User: How does a binder cover a helical surface that is greasy with leucine and methionine at one end, yet polar and charged at the other? That is the problem posed by this site on a DUF721 domain-containing protein.

Target sequence: MTEDPNVTRLKKSTTLGDALRELVRNLGMEGKLEEQQAVERWPRVVGERVAAHARAVFFDGGKLFVECDSATWSQELHYMKPDILNRLDRSFGRPLVRDIIFTNTRR

Starting minibinder: MTKEEIREEMIFMIVKAFDGPEGPAIFVRDENGNFPANEENPDATVEFLEKLAELLKELGEYENAAKVLELADEYR

Here is the predicted structure of the unmutated complex.
Amino acid sequence: MTEDPNVTRLKKSTTLGDALRELVRNLGMEGKLEEQQAVERWPRVVGERVAAHARAVFFDGGKLFVECDSATWSQELHYMKPDILNRLDRSFGRPLVRDIIFTNTRR
Amino acid sequence: MTKEEIREEMIFMIVKAFDGPEGPAIFVRDENGNFPANEENPDATVEFLEKLAELLKELGEYENAAKVLELADEYR
Repeated sequence: MTEDPNVTRLKKSTTLGDALRELVRNLGMEGKLEEQQAVERWPRVVGERVAAHARAVFFDGGKLFVECDSATWSQELHYMKPDILNRLDRSFGRPLVRDIIFTNTRR
Repeated sequence: MTKEEIREEMIFMIVKAFDGPEGPAIFVRDENGNFPANEENPDATVEFLEKLAELLKELGEYENAAKVLELADEYR
């Protein structure tokens, strides 16, 4: 049998991203999605050079936790925090990340 | 996997798809904030949606799994 002629109209009103957003909402996972997006957007916000020395590891309570590979990097990024927060705000279109916590790893 | 571990895996998959550059970049927002369908990578889209549907089935979300599989059929 031929396809239902209305199938195309139904699919034209929904993009893949819209369908996934609706799924996430129906499952009550919107907040978890935004939190994980903060971690994943870190490299794009700070650039590859910085991301090679400072890795976002998790987001909790409005704070993005970033591990730096040296005290020099954590200190430099601390001074850049207001600019980085501005870039994150523009990336999300709202102030999702309120603070960034820089720590050092021993590796 | 626990139900919480399954939810975390689904979020990880969706975030990688939303913020990926090209192959998974099928979810990069356009200038209107919408996620256009990615006709350039339909096989990867199908694979992604089929994996998502399997995780939904493990959660007992059979209607949502069926909707996701119907969506995947648009890219086959």

Advisor: It has to bury hydrocarbon while giving polar groups suitable partners. All structures and binding outcomes here are computed, with no experiment behind them.

User: Each round alters the current lead, initially the starting binder. Leu56, in its second helix, rests on target Leu23 and Leu27. Does lysine in place of Leu56 make a better binder?

Advisor: No, a far worse one is predicted. No reliable bound arrangement emerges, probably because a charge is costly against two leucines.

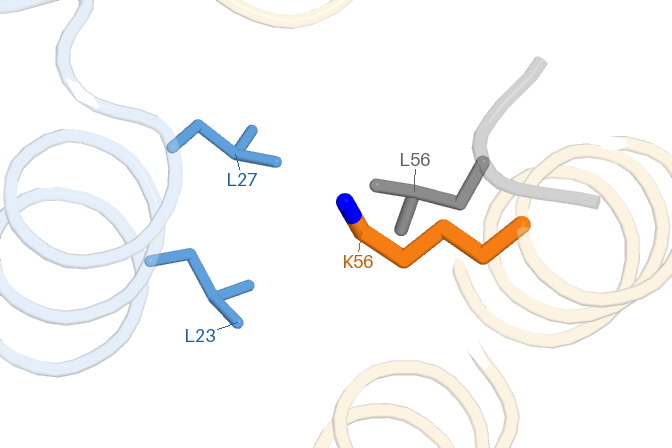
Lysine in place of Leu56 near target Leu23 and Leu27, with the old side chain gray, the new one orange and target residues blue. The close-ups each come from a single predicted structure, whose polar contacts are dashed; a bond that most other predictions lack is treated as absent in the text.

User: Binder loop residue Asn41 has no lasting target contact. With glycine in place of Asn41, is the variant a weaker or stronger partner?

Advisor: Apparently neither, as modelled. Glycine also stays clear of the target, and binder Lys16 stops packing against target Glu40 without evident cost.

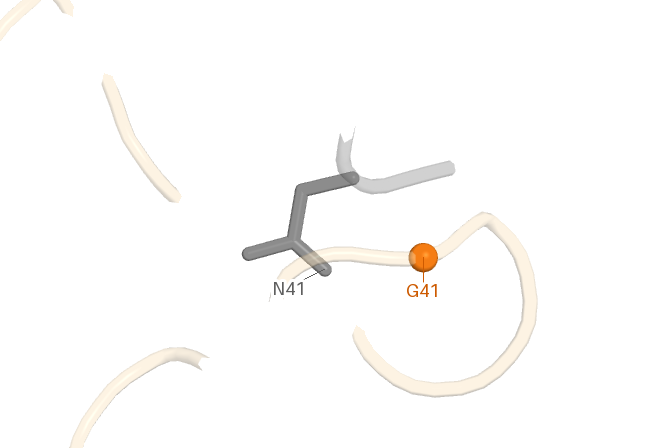
Glycine in place of Asn41, with no target residue nearby.

User: Val15, in the binder's first helix, meets target Gln36, Gln37 and Glu40. Does alanine in place of Val15 make the binder stickier?

Advisor: No, about equally sticky in the prediction, so valine stays. Alanine reaches only Gln36, and binder Lys16 loses its packing on Glu40. Valine's extra bulk seems dispensable.

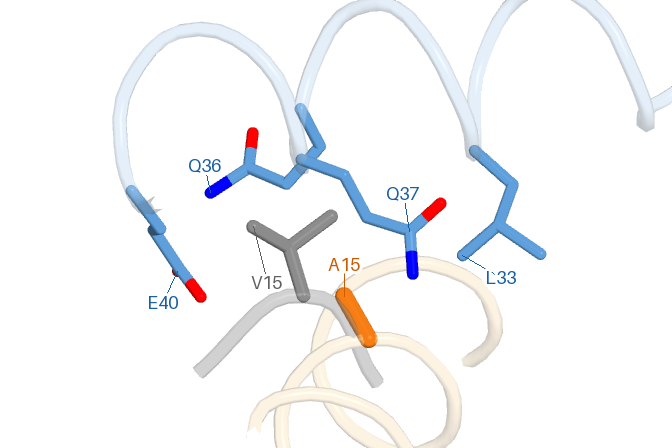
Alanine in place of Val15, beside target Leu33, Gln36, Gln37 and Glu40.

User: At that same spot, does arginine in place of Val15 weaken or strengthen the association?

Advisor: It is predicted to weaken it. The binder has no convincing placement, suggesting that a long, charged side chain fits poorly here, even with target Glu40 close by.

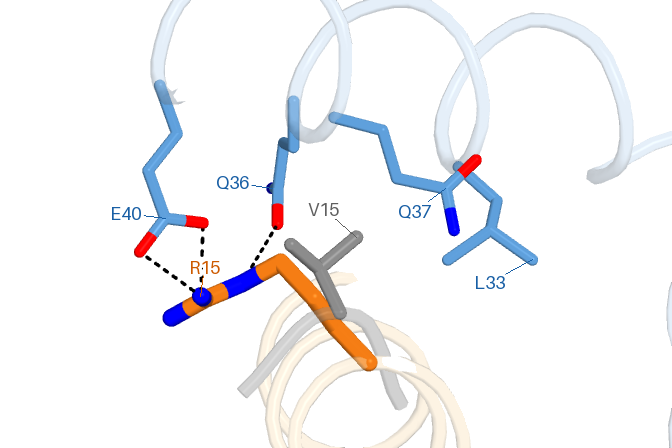
Arginine in place of Val15, beside target Leu33, Gln36, Gln37 and Glu40.

User: Arg29, on the binder's first strand, lies near the like charge of target Arg21. Does lysine in place of Arg29 make a better binder?

Advisor: No, predicted binding is no different. Lysine has no persistent target contact, so any repulsion relieved is probably minor.

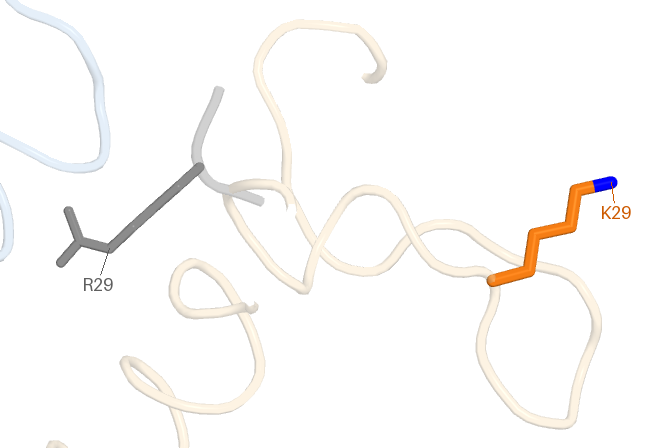
Lysine in place of Arg29, with the old binder overlaid on the new pose and no target residue nearby.

User: Pro36, on the binder's second strand, has no regular contact with the target. Does leucine in place of Pro36 give a weaker or stronger partner?

Advisor: Stronger, it appears from the prediction, and this becomes the current lead. Leucine lies against target Thr15, while binder Phe35 gains a backbone-to-backbone hydrogen bond with target Gly17. Binder Asp19 adds packing on target Arg41, though binder Phe48 eases off target Leu20. Removing proline's constraining ring may help the strand settle against the target.

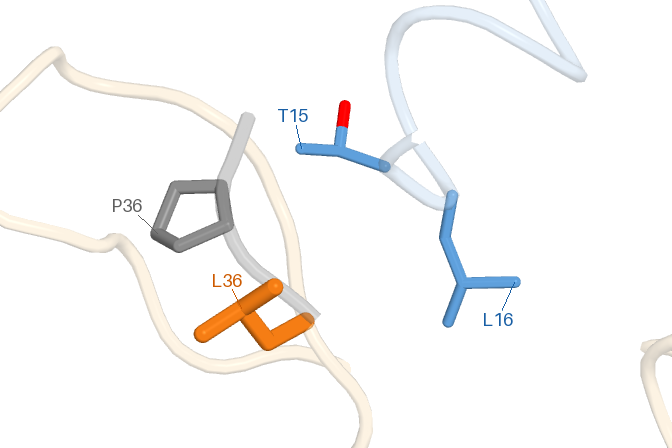
Leucine in place of Pro36, near target Thr15 and Leu16.

User: Binder Leu36 now touches target Thr15, and Phe48, in the binder's second helix, grazes target Leu20. Do proline in place of Leu36 and tyrosine in place of Phe48 make it stickier?

Advisor: No, about equally sticky as computed, so neither is kept. The Thr15 contact and the bond to target Gly17 disappear. Tyr48 packs against Leu20 as binder Phe27 leaves it, and binder Ile14 reaches target Val24. Gains may offset losses.

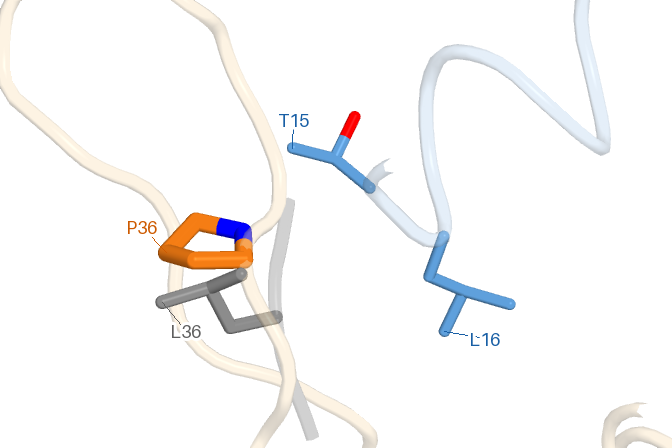
Proline in place of Leu36, near target Thr15 and Leu16.

User: Pro42, in the binder's second helix, sits off the interface. Does leucine in place of Pro42 weaken or strengthen the association?

Advisor: It does neither in the model, presumably because leucine finds nothing on the target to hold.

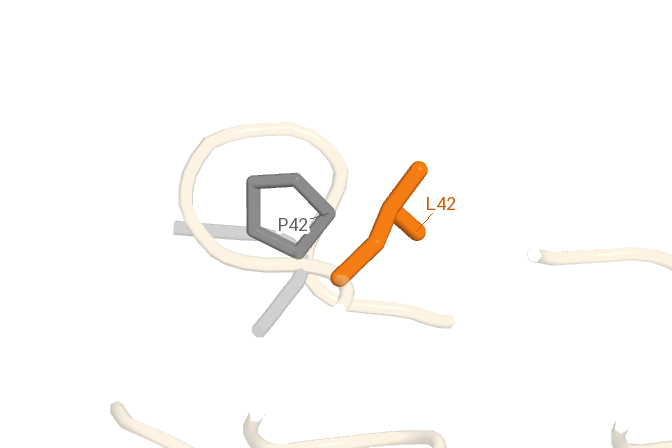
Leucine in place of Pro42, with no target residue nearby.

User: In the current lead, Val15 touches target Leu33, Gln36, Gln37 and Glu40. Does alanine in place of Val15 make this version a better binder?

Advisor: Yes, it is predicted to, and it joins Leu36 in the current lead. Alanine contacts Gln36 and Gln37, binder Phe12 reaches Gln36, and binder Ile11 leaves Leu33. A small side chain may let the helices settle differently. Since the same substitution is neutral in the starting binder, its benefit seems to depend on Leu36.

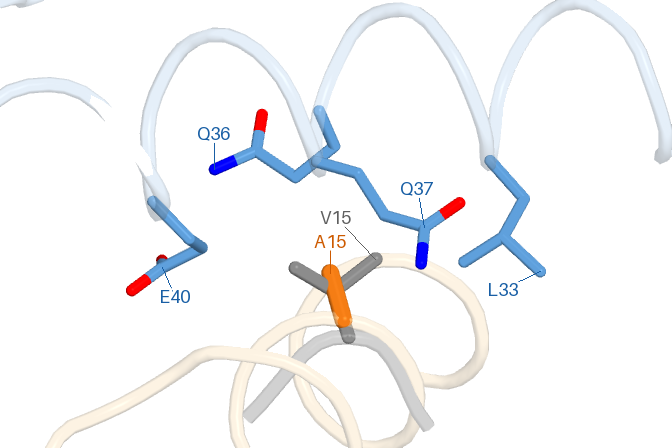
Alanine in place of Val15, beside target Leu33, Gln36, Gln37 and Glu40.

User: Binder Pro42 still lacks a target contact. Does lysine in place of Pro42 give a weaker or stronger partner?

Advisor: Apparently neither, by prediction. Lysine stays off the target too, and binder Ile11 regains target Leu33 to no clear benefit.

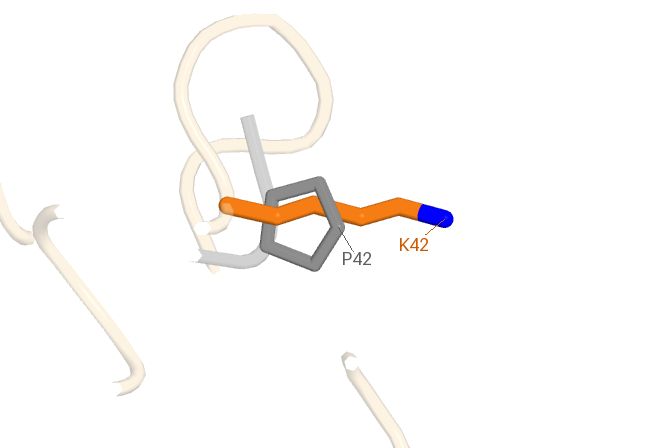
Lysine in place of Pro42, with no target residue nearby.

User: Asp19, in the binder's first helix, forms salt bridges with target Arg41 and Arg44, hydrogen-bonds to Gln37 and touches Glu40. Phe27, on the binder's first strand, covers target Leu16 and Leu20. Do serine in place of Asp19 and isoleucine in place of Phe27 make it stickier?

Advisor: No, far less sticky in the prediction. Serine keeps the Glu40 contact and a backbone hydrogen bond to Arg44, but loses the salt bridges and the Gln37 bond. Isoleucine reaches only Leu16. Lost charge pairing and thinner hydrophobic cover could both contribute.

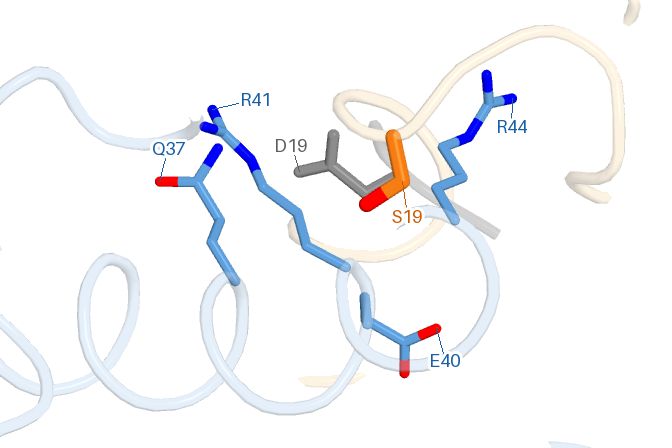
Serine in place of Asp19, near target Gln37, Glu40, Arg41 and Arg44.

User: On the binder's strands, Val28 has no stable target contact, and Phe35 bonds through its backbone to target Gly17. Do threonine in place of Val28 and isoleucine in place of Phe35 weaken or strengthen the association?

Advisor: They strengthen it, as modelled, and both enter the current lead. Ile35 keeps the bond and also nestles against Gly17, while Thr28 stays off the target. Glycine's lack of a side chain may leave room for isoleucine's branch, but neither substitution can be credited alone.

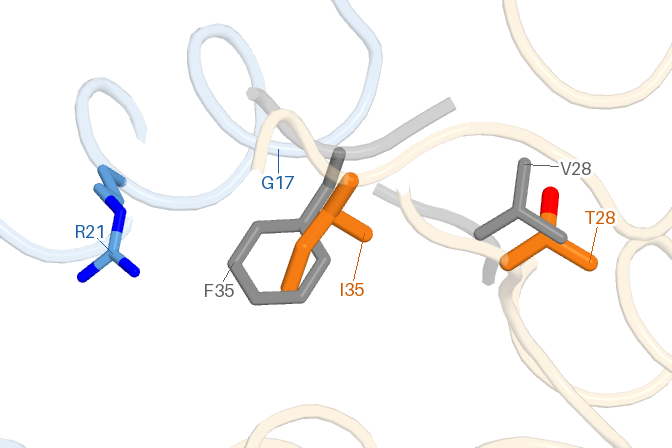
Isoleucine in place of Phe35 and threonine in place of Val28, with target Gly17 and Arg21.

User: Ile11, in the binder's first helix, touches target Met29, Lys32 and Gln36, and binder Leu56 touches target Leu23. Do phenylalanine in place of Ile11 and tyrosine in place of Leu56 make a better binder?

Advisor: No, a much worse one is expected. There is no trustworthy complex to inspect, though either ring might crowd a spot suited to an aliphatic side chain.

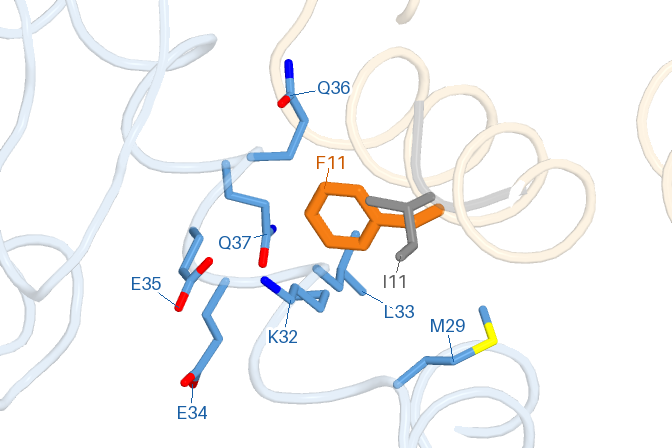
Phenylalanine in place of Ile11, overlaid on the earlier design's pose, near target Met29, Lys32, Leu33 and Gln36.

User: Binder Ile11 retains those contacts, and binder Ile35 sits against target Gly17. Do phenylalanine in place of Ile11 and phenylalanine in place of Ile35 give a weaker or stronger partner?

Advisor: Far weaker, the prediction suggests. Phe11 keeps the old contacts and adds target Leu33, while Phe35 keeps its bond to Gly17 and adds one to target Thr15, but loses its packing. Binder Phe12, Ile14 and Ala15 lose target Gln36, Leu33 and Gln37 respectively, so the first helix may be displaced.

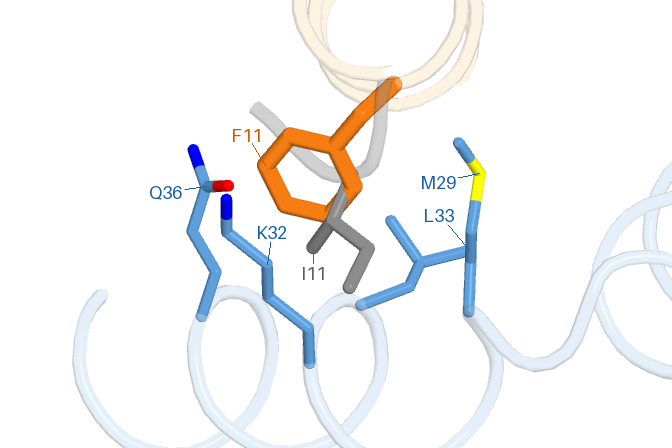
Phenylalanine in place of Ile11, near target Met29, Lys32, Leu33 and Gln36.

User: Leu52, in the binder's second helix, just brushes target Leu20 and Leu23. Does isoleucine in place of Leu52, together with phenylalanine in place of Ile11, make it stickier?

Advisor: No, much less sticky as computed, with no dependable binding geometry. Phe11 is common to all three pairs and so is the likeliest cause, although it is never tried alone.

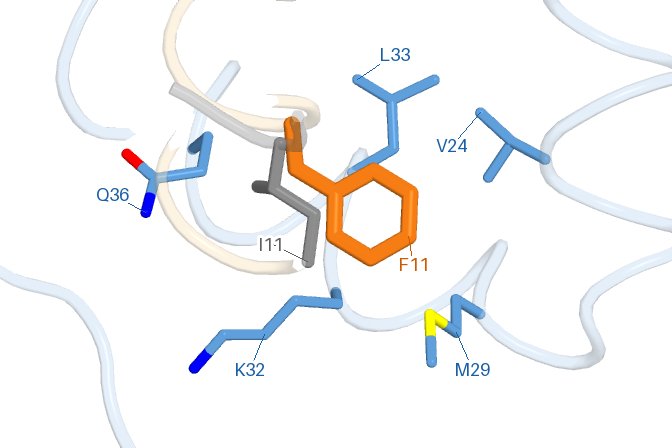
Phenylalanine in place of Ile11, near target Val24, Met29, Lys32, Leu33 and Gln36.

User: Tyr75, in the binder's third helix, skims target Leu16. Does glutamine in place of Tyr75 weaken or strengthen the association?

Advisor: Neither, by prediction, so tyrosine stays. Glutamine loses that touch, which seems unimportant, and binder Leu49 picks up target Leu20.

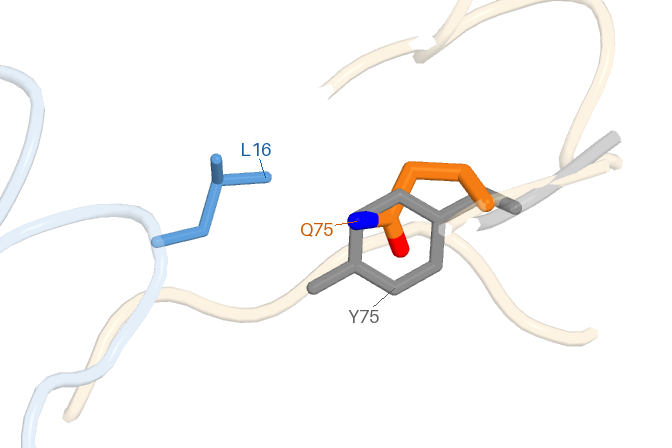
Glutamine in place of Tyr75, near target Leu16.

User: Lys16, in the binder's first helix, forms a salt bridge with target Glu40. Does histidine in place of Lys16 make a better binder?

Advisor: No, a far worse one in the model. Histidine touches and hydrogen-bonds to Glu40 but, being mostly neutral, probably cannot replace the charge pair. Binder Met10 and Phe12 also lose target Met29 and Gln36 respectively.

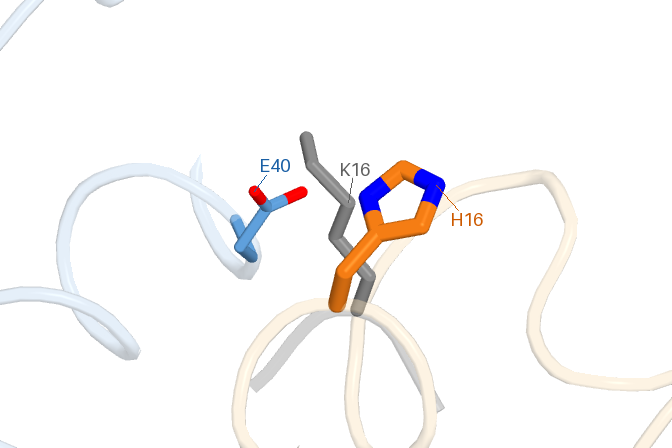
Histidine in place of Lys16, beside target Glu40.

User: Binder Lys16 pairs with target Glu40, and binder Asp19 with target Arg41 and Arg44. Do tyrosine in place of Lys16 and tryptophan in place of Asp19 give a weaker or stronger partner?

Advisor: Much weaker, it appears from the model. Tyrosine hardly reaches Glu40, and tryptophan lies against target Leu33 and Gln37. That packing seemingly cannot repay the lost salt bridges.

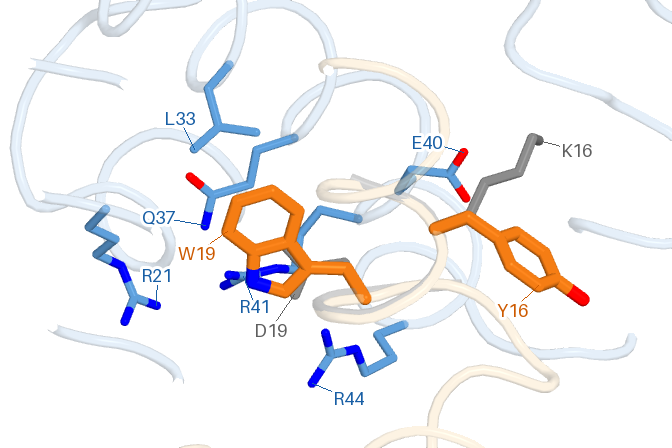
Tryptophan in place of Asp19 and tyrosine in place of Lys16, near target Leu33, Gln37, Glu40, Arg41 and Arg44.

User: Which design comes out best overall?

Advisor: The one with alanine in place of Val15, threonine in place of Val28, isoleucine in place of Phe35 and leucine in place of Pro36. Its predicted binding is far better than the starting binder's, with a confidently modelled interface.

Final sequence: MTKEEIREEMIFMIAKAFDGPEGPAIFTRDENGNILANEENPDATVEFLEKLAELLKELGEYENAAKVLELADEYR

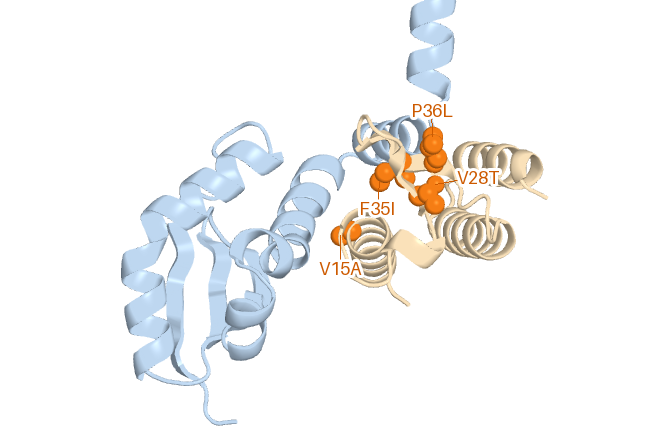
The whole final complex, with the target pale blue, the binder pale orange and side chains that differ from the start as orange spheres.

User: What does this target want from a binder?

Advisor: The predictions favor complementary charges at the polar end, with binder Lys16 facing target Glu40 and binder Asp19 facing target Arg41 and Arg44. Along the same binder helix, they favor aliphatic Ile11 against target Met29, Lys32 and Gln36, and a small Ala15 once the binder has Leu36.

At the greasy end, they favor hydrophobic cover from binder Phe18, Phe27, Leu49 and Leu56 over target Leu16, Leu20 and Leu23. They also favor a binder strand bonded to the backbone of target Gly17, carrying Leu36 and Ile35, the latter introduced together with Thr28.

Substitutions at binder positions 29, 41, 42 and 75 change little. The predictions argue against lysine at binder position 56, arginine at 15, removing the charge at 16 and, on the evidence of paired substitutions only, losing the charge at 19 or putting an aromatic ring at 11.